# Recognizing a helical surface on an AraC/XylS-type protein with a nanobody

A surface that mixes nonpolar patches with charged side chains poses a double problem: a binder must cover the former without leaving the latter stripped of water and unpaired. The site considered here is such a surface, mostly helical, on an HTH AraC/XylS-type domain-containing protein from Acidobacteriota. All structures and binding effects below are computed by a prediction model, not measured in a laboratory.

Target sequence, possibly a single domain of the protein: MDPRVELVINYIRKNYNRKLTLAEMAETANLSRFRFSHLFKVHTGTSPERFLTGVRLEKAKHLLETEFLTVKEVMTRVGISDASYFSRRFKEANGVTPGKCRRVSQKQ

Starting nanobody (VHH): EVQLVESGGGLVQPGGSLRLSCAASGGTSGSNAMGWFRQAPGKEREFVAAINWRSGSTAYADSVKGRFTISADNSKNTAYLQMNSLKPEDTAVYYCAKERFFYFNDWGQGTLVTVSS

Residues are numbered sequentially along each chain, not by an antibody scheme. Every mutation is made in the nanobody and judged against the template, the best design so far.

## 1. p.Phe102Met

Phe102, in CDR3, nestles among the target's Arg50, Thr53, Gly54, Leu57, Arg89, Glu92 and Ala93. With methionine in its place, predicted binding is much weaker. No reliable pose emerges, suggesting that a flexible nonpolar chain cannot stand in for a flat, rigid ring.

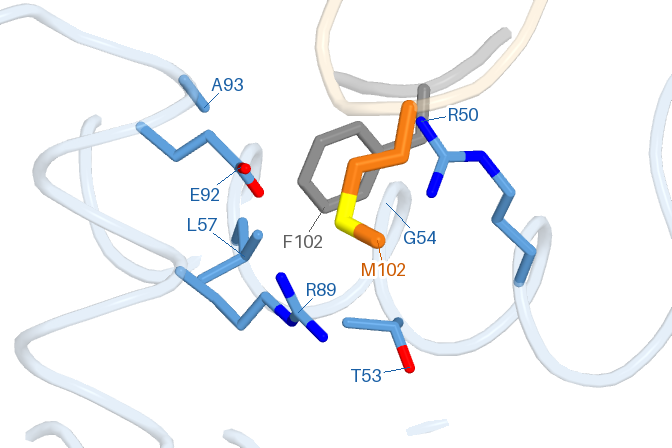
The p.Phe102Met site near target Arg50, Leu57 and Arg89, with the old side chain gray, the new one orange and target residues blue. In every panel, a dashed line is a polar contact in that particular model; a bond that most other predictions lack is treated as absent in the text.

## 2. p.Phe102Glu

Glutamate replaces the same ring, whose target neighbors include Arg50 and Arg89. The result is a large predicted loss, and the complex is poorly defined. Any attraction to the arginines probably fails to repay burying a charge near target Leu57 and Glu92.

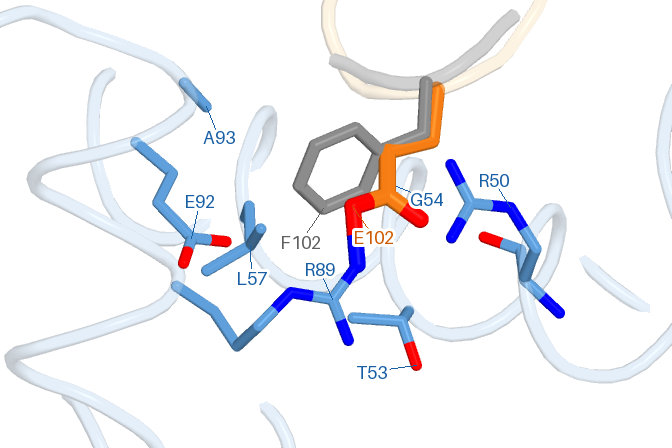
Close-up of p.Phe102Glu with target Arg50, Arg89 and Glu92.

## 3. p.Phe101Ile

Phe101 of CDR3 lies against target Gly54, Leu57, Glu58, Lys61 and Ala93. Isoleucine here is expected to hurt greatly. The model cannot place this variant with confidence; a shorter, branched side chain may be unable to span the patch.

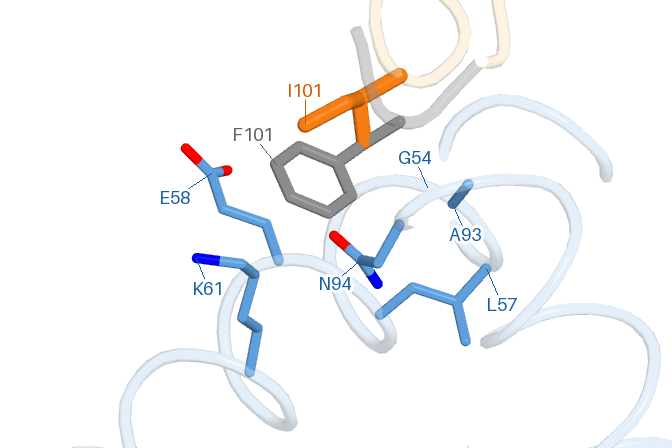
Close-up of p.Phe101Ile with target Leu57, Glu58, Lys61 and Ala93.

## 4. p.Tyr103Phe

Tyr103, also in CDR3, covers target Phe51, Gly54 and Val55 and hydrogen-bonds to Glu58. Phenylalanine keeps the ring and removes the hydroxyl. Predicted binding is weaker, and the pose becomes uncertain. The likely cost is the missing hydrogen bond to Glu58.

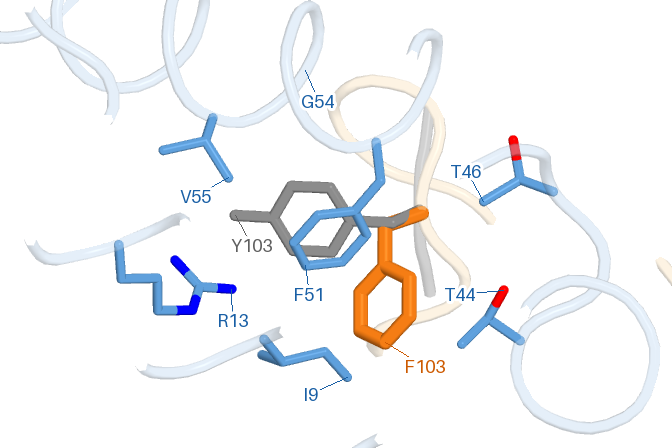
Close-up of p.Tyr103Phe with target Arg13, Phe51, Gly54 and Val55.

## 5. p.Tyr103Glu

Glutamate now replaces the tyrosine that bonds to target Glu58. This variant is predicted to bind far more weakly and has no dependable pose. It presumably sets one negative charge against another while covering less of target Phe51 and Val55.

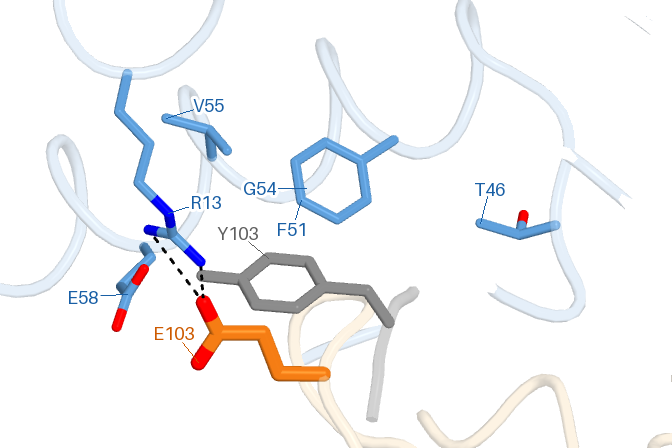
Close-up of p.Tyr103Glu with target Phe51, Val55 and Glu58.

## 6. p.Asn32Tyr

Asn32, in CDR1, hydrogen-bonds to the backbone of target Glu92. Exchanging it for tyrosine is expected to hurt. The arrangement of the complex is unresolved, but the longer, bulkier side chain probably cannot reproduce that close bond.

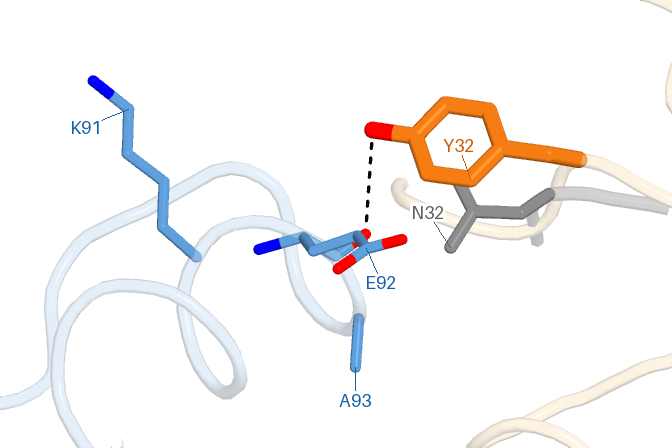
Close-up of p.Asn32Tyr with target Lys91, Glu92 and Ala93.

## 7. p.Phe102Asn

Asparagine takes the place of the ring beside target Gly54, Leu57 and Ala93. A large predicted loss follows, with no trustworthy binding geometry. A small polar amide would likely leave this nonpolar surface uncovered.

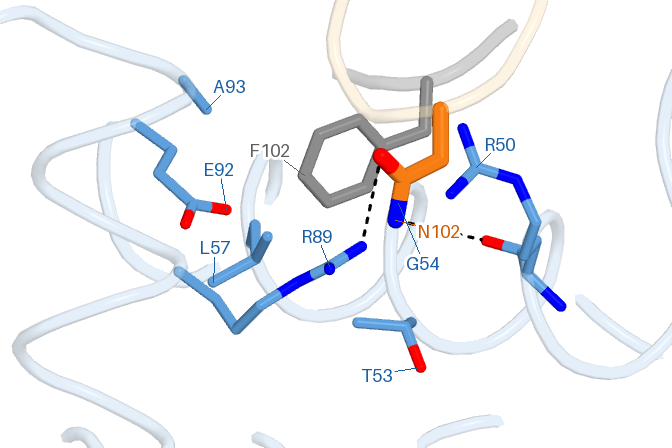
Close-up of p.Phe102Asn with target Gly54, Leu57 and Ala93.

## 8. p.Phe102Ile

Isoleucine offers a branched hydrocarbon where Phe102 meets target Thr53, Gly54 and Leu57. Predicted binding is much weaker, and the model settles on no clear pose. Together with methionine, this suggests that size and shape matter here beyond hydrophobicity.

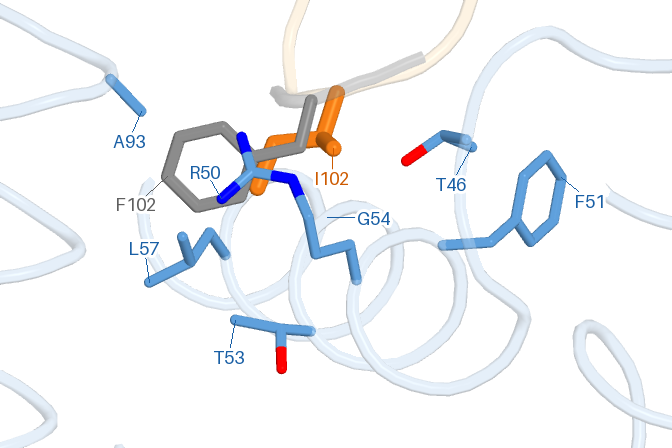
Close-up of p.Phe102Ile with target Arg50, Thr53, Gly54 and Leu57.

## 9. p.Phe104Leu

Phe104 of CDR3 only grazes target Thr44. Changing it to leucine is expected to hurt severely, and leaves the pose in doubt. So slight a contact does not explain the result; the ring may instead support the shape of CDR3.

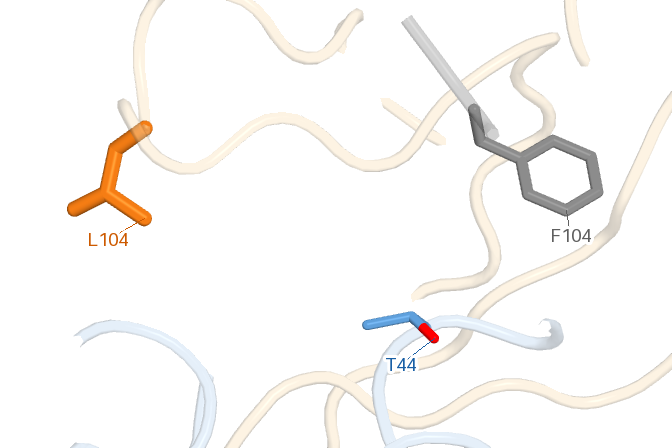
The p.Phe104Leu variant laid onto the template's pose, with target Thr44.

## 10. p.Gly30Ile

Gly30, in CDR1, brushes target Ala93 and Asn94. With isoleucine, predicted binding is essentially unchanged, so the template stays. The new side chain skims target Ala93 and Gly95. Elsewhere, nanobody Glu99 gains a salt bridge to target Arg50 while Phe102 loses contact with target Ala93, changes that may offset each other.

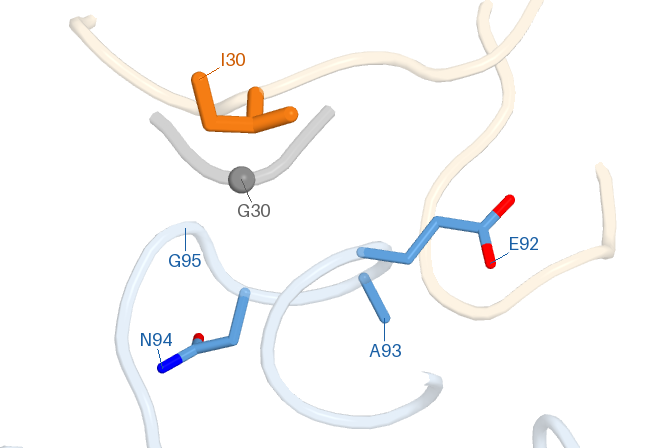
Close-up of p.Gly30Ile with target Ala93, Asn94 and Gly95.

## 11. p.Arg54Ala

Arg54, in CDR2, makes glancing contact with target Lys91, Glu92 and Gly95. Trimming it to alanine is expected to make little difference, and the mutation is not kept. Alanine has no lasting target contact, so the arginine's fringe interactions apparently contribute little.

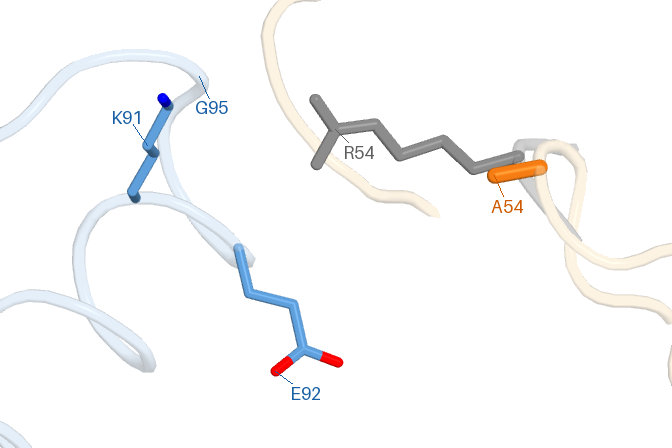
Close-up of p.Arg54Ala with target Lys91, Glu92 and Gly95.

## 12. p.Ser57Arg

Ser57 of CDR2, which has no persistent contact with the target, becomes arginine. The variant is predicted to bind more tightly and becomes the template. Arg57 finds no stable partner on the target either, so the contacts leave this gain unexplained.

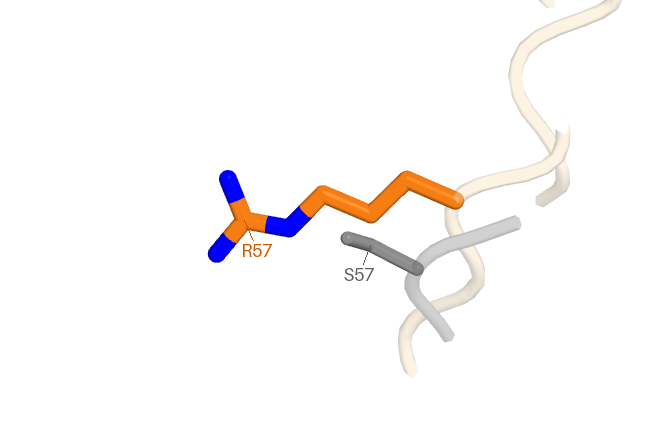
Close-up of p.Ser57Arg, with no target residue near enough to be drawn.

## 13. p.Glu99Arg

Glu99, in CDR3, holds no consistent target contact in this template. Reversing its charge with arginine brings a large predicted loss, and no convincing pose is found. Target Arg50 lies nearby, so repulsion or crowding is a plausible cause.

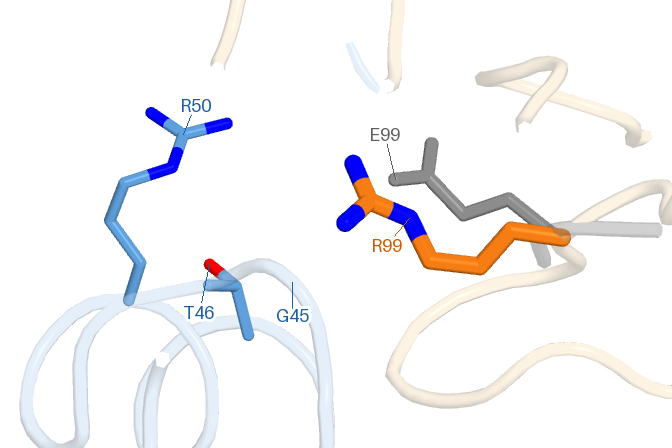
Close-up of p.Glu99Arg with target Gly45, Thr46 and Arg50.

## 14. p.Tyr103Arg

In the current template, Tyr103 hydrogen-bonds to target Arg13 and Glu58 and rests against Phe51, Gly54 and Val55. With arginine, predicted binding is much stronger, and the new template carries both Arg57 and Arg103.

Arg103 keeps contact with target Phe51 and Val55 and forms a salt bridge with Glu58. Its hydrocarbon stem seems to cover the nonpolar patch while its positive tip satisfies the carboxylate, as neither phenylalanine nor glutamate can. The surroundings shift too: nanobody Phe37 and Phe104 now meet target Gly45, while Phe101 loses contact with target Asn94 and Phe102 loses a backbone hydrogen bond with target Thr46.

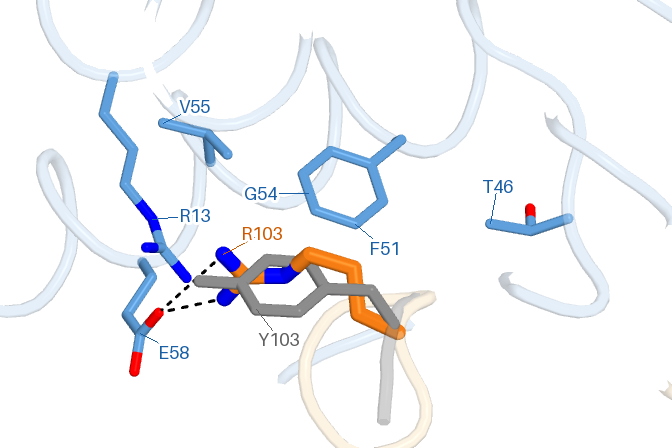
Close-up of p.Tyr103Arg with target Arg13, Phe51, Val55 and Glu58.

## 15. p.Glu99Trp

Nanobody Glu99 now forms a salt bridge with target Arg50. Substituting tryptophan is expected to hurt greatly, and the variant cannot be positioned reliably. Tryptophan, like arginine before it, adds bulk and removes the negative charge; either change could be responsible.

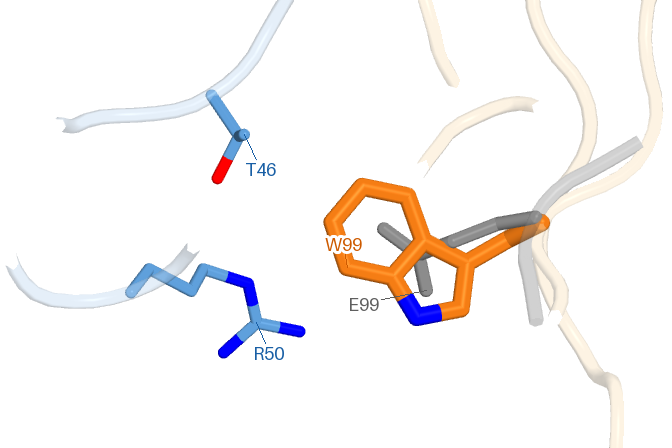
The p.Glu99Trp variant laid onto the template's pose, with target Thr46 and Arg50.

## 16. p.Phe104Asn

Phe104, which lies against target Gly45 in this template, becomes asparagine. The variant is predicted to bind far more weakly, with an ill-defined pose. Since leucine also fares badly, the ring itself probably matters, whether for covering the target or bracing CDR3.

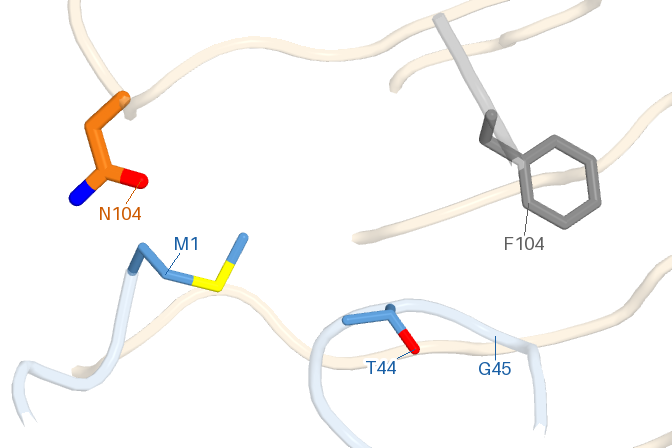
The p.Phe104Asn variant laid onto the template's pose, with target Met1, Thr44 and Gly45.

## 17. p.Arg103Phe

Phenylalanine replaces the arginine that touches target Phe51 and Val55 and pairs with Glu58. The predicted loss is large, and no firm pose remains. As in trial 4, nonpolar contact seems insufficient without a partner for Glu58.

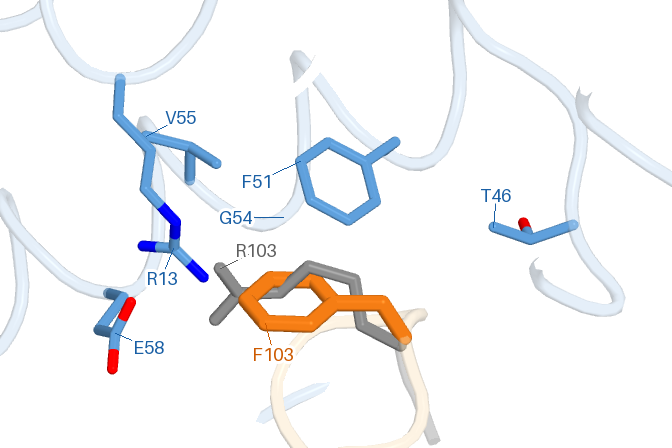
Close-up of p.Arg103Phe with target Phe51, Val55 and Glu58.

## 18. p.Phe102Ser

Serine replaces Phe102, which still sits between target Arg50, Leu57, Arg89 and their neighbors. Predicted binding is far weaker, without a credible pose. So small a side chain probably leaves the ring's space largely empty.

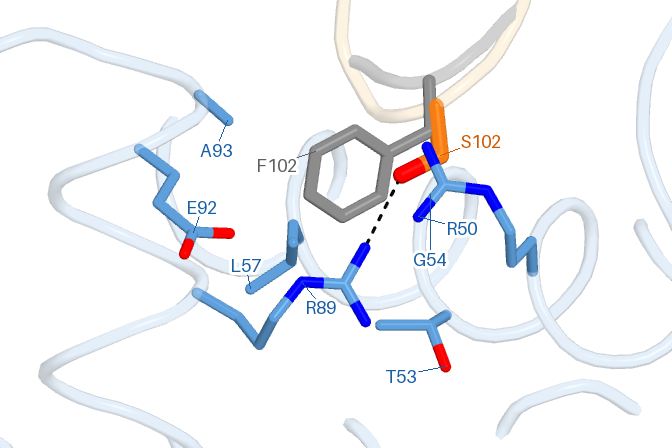
Close-up of p.Phe102Ser with target Arg50, Leu57 and Arg89.

## The final design

The best design is the template from trial 14, carrying p.Ser57Arg and p.Tyr103Arg. It is predicted to bind much more tightly than the starting nanobody, although its modelled interface is only moderately confident.

Final sequence: EVQLVESGGGLVQPGGSLRLSCAASGGTSGSNAMGWFRQAPGKEREFVAAINWRSGRTAYADSVKGRFTISADNSKNTAYLQMNSLKPEDTAVYYCAKERFFRFNDWGQGTLVTVSS

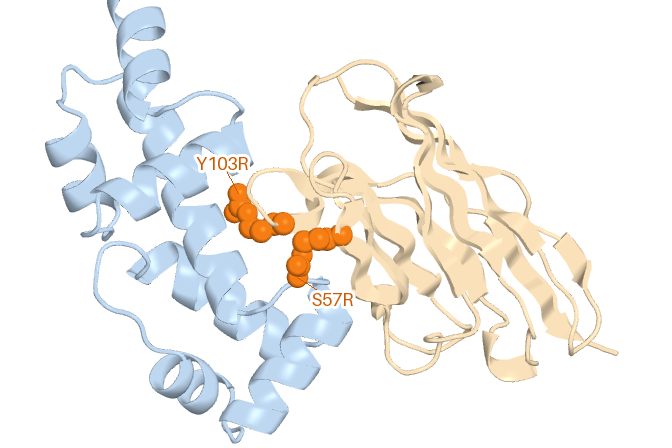
The whole final complex, with the target pale blue, the nanobody pale orange and the side chains that differ from the start as orange spheres.

## What this target asks of a binder

The predictions favor an interface carried by CDR3. Phenylalanine is preferred at nanobody positions 101 and 102, around target Gly54, Leu57 and Ala93, and at 104, beside target Gly45. Every nonaromatic replacement tried at these positions brings a large predicted loss; other rings are untested.

Position 103 favors a long side chain that covers target Phe51 and Val55 and donates a hydrogen bond to Glu58, with positively charged arginine ahead of tyrosine. Phenylalanine and glutamate are best avoided there. Position 99 favors glutamate, opposite target Arg50, over bulky arginine or tryptophan.

Outside CDR3, compact Asn32 is preferred to tyrosine against the backbone of target Glu92. Arg57 is expected to help for reasons the contacts do not reveal, while nanobody positions 30 and 54 tolerate the changes tried. Framework residues Phe37, Glu44, Arg45 and Phe47 complete the modelled interface along target Met1 and Val42 to Gly45, but their side-chain preferences remain unexplored.